Student: The site on this target, a contact-dependent growth inhibition immunity protein from Maribacter, has a tryptophan on a helix, with strands and lysine-bearing loops nearby.

The target reads: MKKSIGTYQLGEIIIIHPKKGTESVAVLAEPIYQLNIKESPSKIGSIIRRCIEAYIDGDERYDKEKWKKVNDPLVKLTGLKNSNEFFKNVLNPQVVLINGVIHFCPRENHGIKKGFKKTDYPNIELDYSNATDEDLGNALLKALELSSIK

The starting 81-residue minibinder reads: MLTKEFNEEELTDDEADELLFKVANIIGDYRKEYNDDSAQLYGDPDFSDEELQEIYKEIKKQGASTLKEQAKAILKVLESQ

This is the structural model for those sequences.
């Protein structure tokens, strides 16, 4: 059982959103939450948990046009020119729940052409059923701290 | 199925979009034919050009010509990220 969410930091803003399954990949789902980086770990963690719990399985096949638009809500939310401007400027740790363990994976942003790459830091892993909201929030904040824009 | 040849060194934006679409379809077809929900990609659908190129190179390296072979090559690359 795999559930994923989107997590980003753009400047002093943290963005967290659920995902929904398609036939091939999990894609952005609404609502998109925007928090200040100074928000309490417990509040951040409650939003992480809400987004994990909002994951919806699905098997829709997207056509090429729908694929191009999946991240448009992030662009609209931030007011940036396009998705490339968003993705080149964010920290974007990967967050996924796999078989009761939630993984927070720090990543290096190498720009649009090279994409996001794993760091040498180990993933932060928590037993999801025992993790508090504070634990989840602290894990994301640590993963963001270990992430970078190159 | 991935049968078109792509530039291994640099993808145009259109080539990257086409390759992404084909990769998504290969995974979707594989999950449907083999009833394998575990193969769903849980990452962002915005695969980088480098990831797409690595997928293409892995498919060629393995001589992957069947749906199953191509899906396994894709998953191998993505799981190594």

How do they meet?

Tutor: The binder's F21, A24 and P45 lie against that tryptophan, W67. The binder's loop after its first helix crosses the target's strands, and its second helix begins beside the target's K113 and K114. These structures and binding effects, however plausible, are computed rather than measured. Every edit is to the binder, and each candidate is compared with the baseline, the best design so far.

Student: Which way does predicted affinity move with G28Y and E79I?

Tutor: Downward, and the docking becomes uncertain. G28, in the first helix, sits close to the target's E23, S24 and R61, where tyrosine may not fit. E79 has no steady contact, but neither edit is isolated.

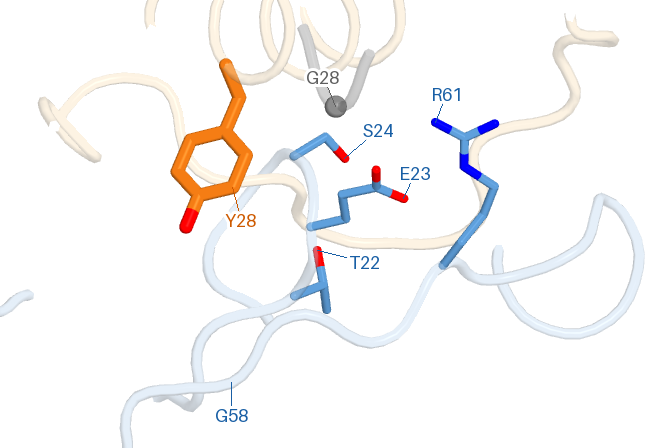
G28Y overlaid on the earlier pose near the target's E23, S24 and R61, with the old side chain gray, the new one orange and target residues blue. In every panel, a dashed line is a polar contact in that particular model; the text goes by what most predictions agree on, which may be fewer bonds.

Student: Sort A24L: predicted stronger binder, weaker binder, or no change?

Tutor: Stronger binder. In the first helix, alanine reaches only the target's W67, while leucine also meets its S24 and V25. The larger hydrophobic side chain probably fills spare room. This becomes the baseline.

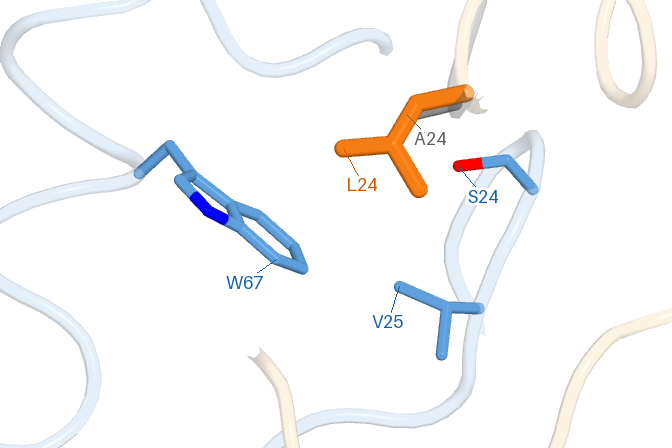
A24L with the target's S24, V25 and W67.

Student: Does modelled binding survive L24K and Q40V intact?

Tutor: No, it weakens sharply, with no reliable placement. Lysine brings charge to leucine's hydrophobic patch, and valine cannot make the side-chain hydrogen bonds that loop residue Q40 offers the target's Y55 and T22 backbone. Either could be responsible.

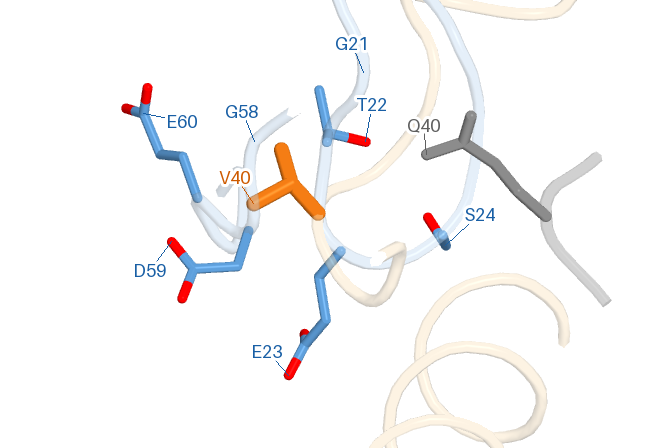
Q40V overlaid on the earlier pose near the target's T22, E23 and S24.

Student: Predicted verdict on P45E and Q81N?

Tutor: Neutral, so the baseline stands. In the loop, proline rests against the target's W67 and V70; glutamate instead forms a salt bridge with K19 and touches F87, perhaps an even trade. The binder's terminal residue only grazes the target's K118 either way.

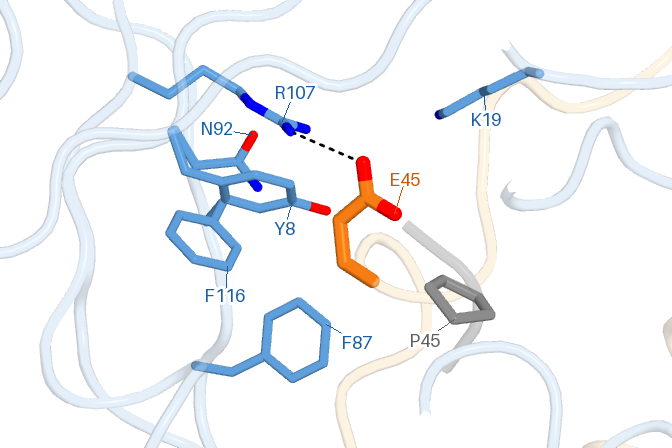
P45E near the target's Y8, K19 and F87, with the old binder overlaid on the new pose.

Student: Briefly: L41M with Q81P, and predicted binding?

Tutor: No real effect, and neither is kept. Loop residue L41 touches the target's V25 and makes backbone hydrogen bonds with S24 and A26. Methionine gives these up and leans on the target's K2, suggesting that this stretch can rearrange. Position 81 stays peripheral.

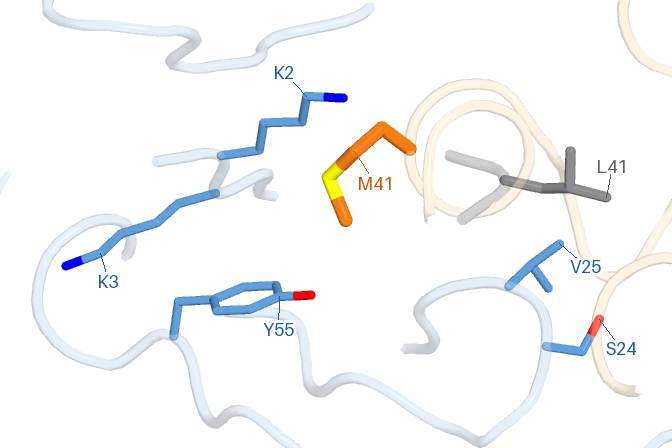
L41M with the target's K2, S24 and V25.

Student: Where does predicted affinity go with Q40A, G43S and P45E?

Tutor: Steeply upward, giving a new baseline. Alanine drops Q40's hydrogen bonds, and L41 loses its backbone pairing. But where glycine hardly made contact, S43 hydrogen-bonds to the target's K19 and A26 backbone, while E45 engages the target's K19, Y8 and F87. The loop seems to settle around K19. P45E brought no gain alongside Q81N, so it may need these neighbours.

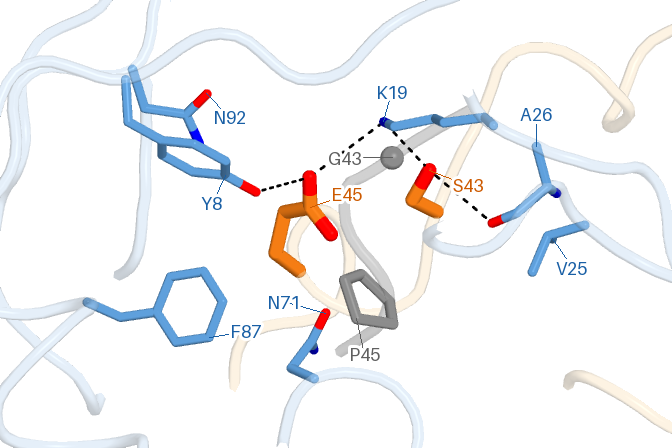
P45E and G43S with the target's Y8, K19, A26 and F87.

Student: Which bin for F21D with S43G: predicted stronger, weaker or unchanged?

Tutor: Much weaker, with no trustworthy pose. F21's ring lies against the target's D63, K64 and W67; aspartate removes that cover and puts a negative charge near D63. Glycine removes serine's hydroxyl. Both are plausible costs.

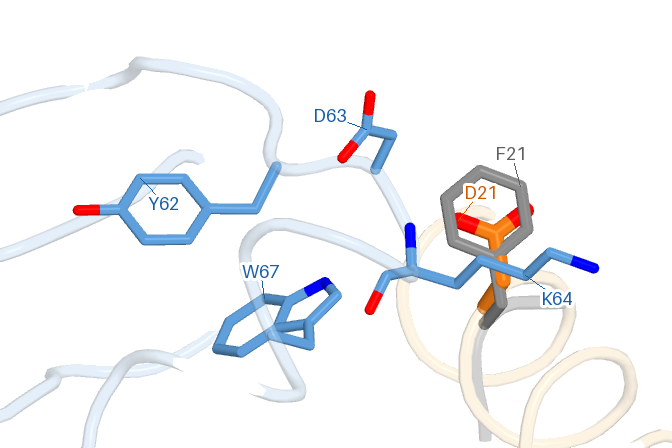
F21D with the target's D63, K64 and W67.

Student: Is predicted binding intact after S43D and Q81N?

Tutor: No, it weakens greatly. Aspartate loses serine's bonds to the target's K19 and A26, and the binder's Y42 loses its backbone pairing with A26. Position 81 remains marginal, so S43D is the likelier cause, even though an acid might seem suited to a nearby lysine.

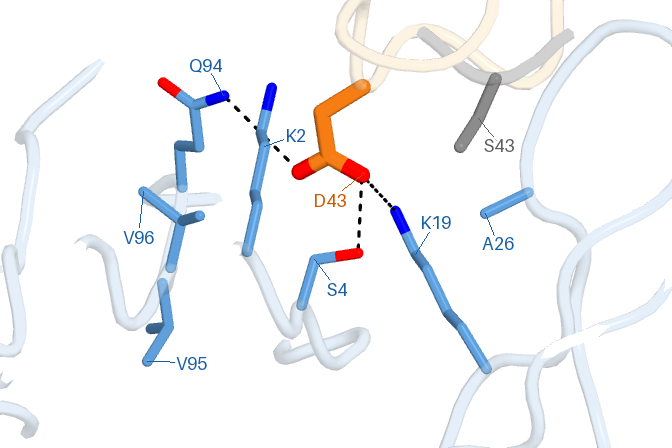
S43D near the target's K2, K19 and A26, with the old binder overlaid on the new pose.

Student: And the computed verdict on S43Q?

Tutor: Detrimental. Glutamine still bonds to the target's K19, but not to the A26 backbone. Serine's short hydroxyl apparently has the geometry to reach both.

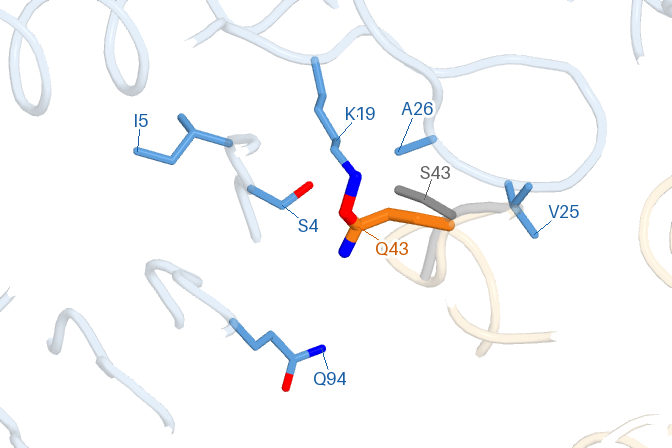
S43Q with the target's K19 and A26.

Student: In brief, what do G28P, D29L and D44E do to modelled binding?

Tutor: They impair it severely, leaving the pose in doubt. Proline can disrupt the first helix, leucine forfeits D29's salt bridge with the target's R61, and glutamate lengthens a loop side chain that hydrogen-bonds to the target's N71. The blame cannot be divided.

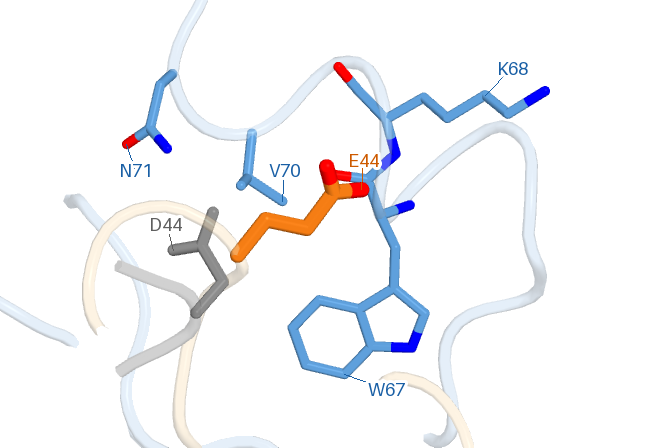
D44E overlaid on the earlier pose near the target's W67, V70 and N71.

Student: Which direction does predicted affinity take with I27M?

Tutor: Far downward, with no dependable docking. I27, in the first helix, rests against the target's S24. Its branched shape may matter there or within the binder, but that contact hardly explains so large a drop.

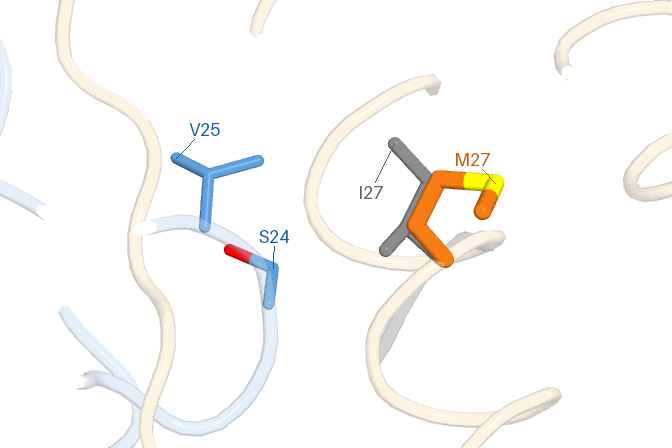
I27M overlaid on the earlier pose near the target's S24 and V25.

Student: Sort L41I with E50D: predicted stronger, weaker or no change?

Tutor: Stronger, and both enter the baseline. Isoleucine touches the target's K2, V96 and I98, as leucine does by now. At the start of the second helix, D50 keeps the backbone bond to the target's K113 and trades a K117 salt bridge for contact along K113. The binder's D37 also gains a salt bridge with the target's K2. A closer fit is plausible, but neither edit can claim the gain.

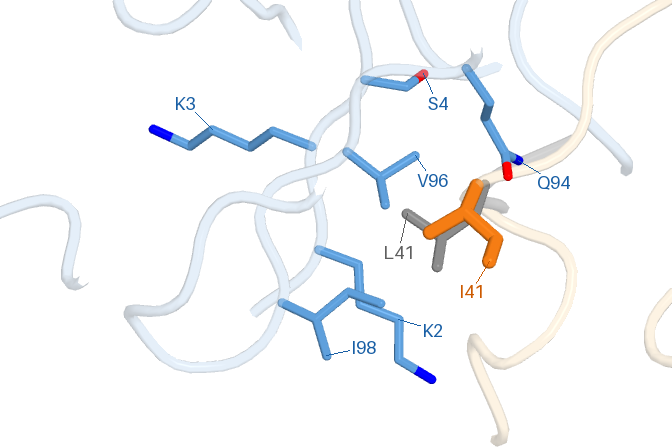
L41I with the target's K2, V96 and I98.

Student: Does predicted binding come through D49E and E79K intact?

Tutor: Yes, about unchanged, and the baseline stays. In the second helix, E49 keeps the backbone bond and contact with the target's K113 but loses the salt bridge, which therefore looks dispensable. Position 79 bonds to the target's K118 through its backbone with either side chain.

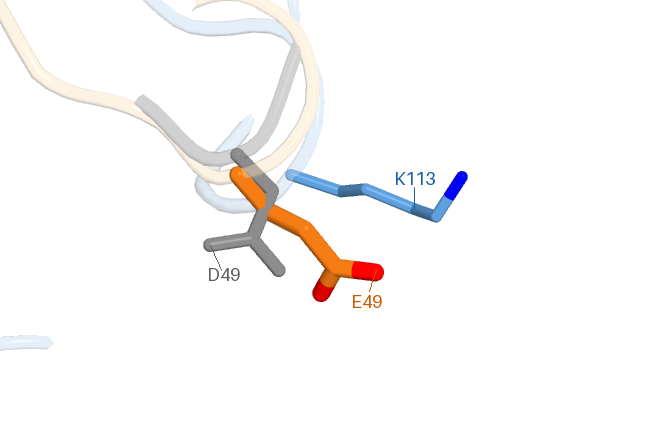
D49E with the target's K113.

Student: What is the modelled verdict on Y42E?

Tutor: Strongly detrimental. Glutamate gains a salt bridge with the target's K2, but the loop loses Y42's backbone pairing with the target's A26, and the binder's D37 loses its own bridge to K2. The new charge pair probably pulls the loop out of register.

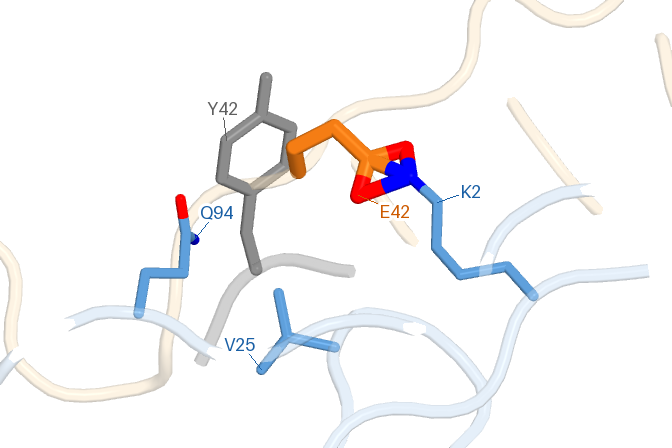
Y42E with the target's K2, V25 and Q94.

Student: Briefly: S48L and predicted binding?

Tutor: It impairs it badly. Just before the second helix, serine hydrogen-bonds to the backbone of the target's K114. Leucine has no hydroxyl and lies against the target's G115 and F116 instead. The pose shifts, suggesting that serine helps locate the binder.

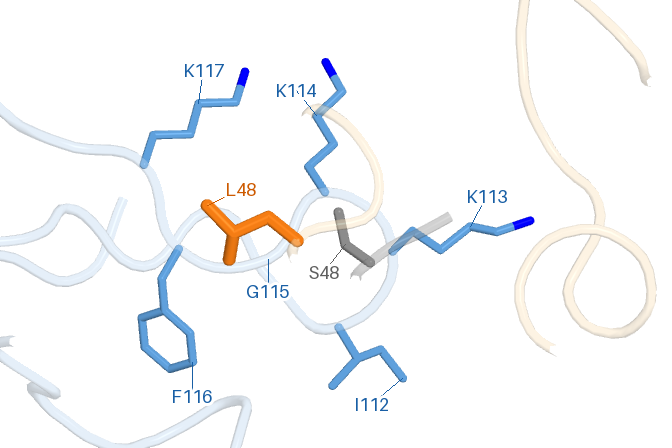
S48L with the target's K114, G115 and F116.

Student: Which way does computed affinity move with D44V and D49K?

Tutor: Upward, so both are kept. Valine gives up aspartate's hydrogen bond to the target's N71 but sits against W67 and V70, a fitting hydrophobic match, while the binder's E45 takes over N71. K49 loses the salt bridge to the target's K113 yet keeps the backbone bond, as E49 did. Valine is the tempting explanation, though it is not isolated.

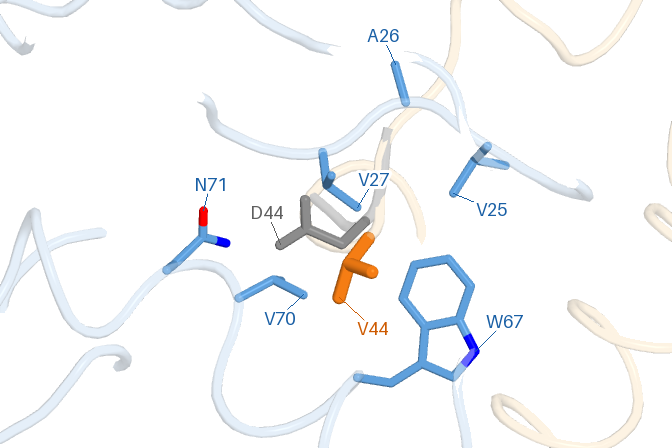
D44V with the target's W67, V70 and N71.

Student: Which design comes out best overall?

Tutor: That one, carrying A24L, Q40A, L41I, G43S, D44V, P45E, D49K and E50D. It has a confidently modelled interface and is predicted to bind far better than the start.

Its sequence is: MLTKEFNEEELTDDEADELLFKVLNIIGDYRKEYNDDSAAIYSVEDFSKDELQEIYKEIKKQGASTLKEQAKAILKVLESQ

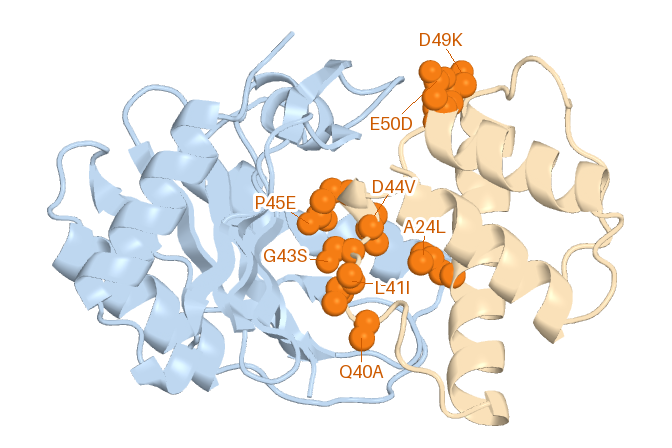
The whole final complex, with the target pale blue, the binder pale orange and side chains that differ from the start as orange spheres.

Student: So what does this target want from a binder?

Tutor: The predictions favor hydrophobic cover around the target's W67, supplied by the binder's F21, L24 and V44, with isoleucine kept at 27 and I41 against the target's V96. They favor small hydroxyl side chains at binder positions 43 and 48, bonding to the target's backbone at A26 and K114. The binder's S43 and E45 share the target's K19, while Y42 preserves backbone pairing with A26. Binder positions 49 and 50 hold the target's K113 through their backbones; 49 tolerates either charge, and terminal position 81 seems permissive.

They disfavor longer or charged replacements at 43, leucine at 48 and methionine at 27. Charge at 21 or 24 and replacing G28 look risky too, though that evidence comes from combined edits. And they argue against adding an acid merely because a target lysine is close, when the price is the loop's backbone hydrogen bonds.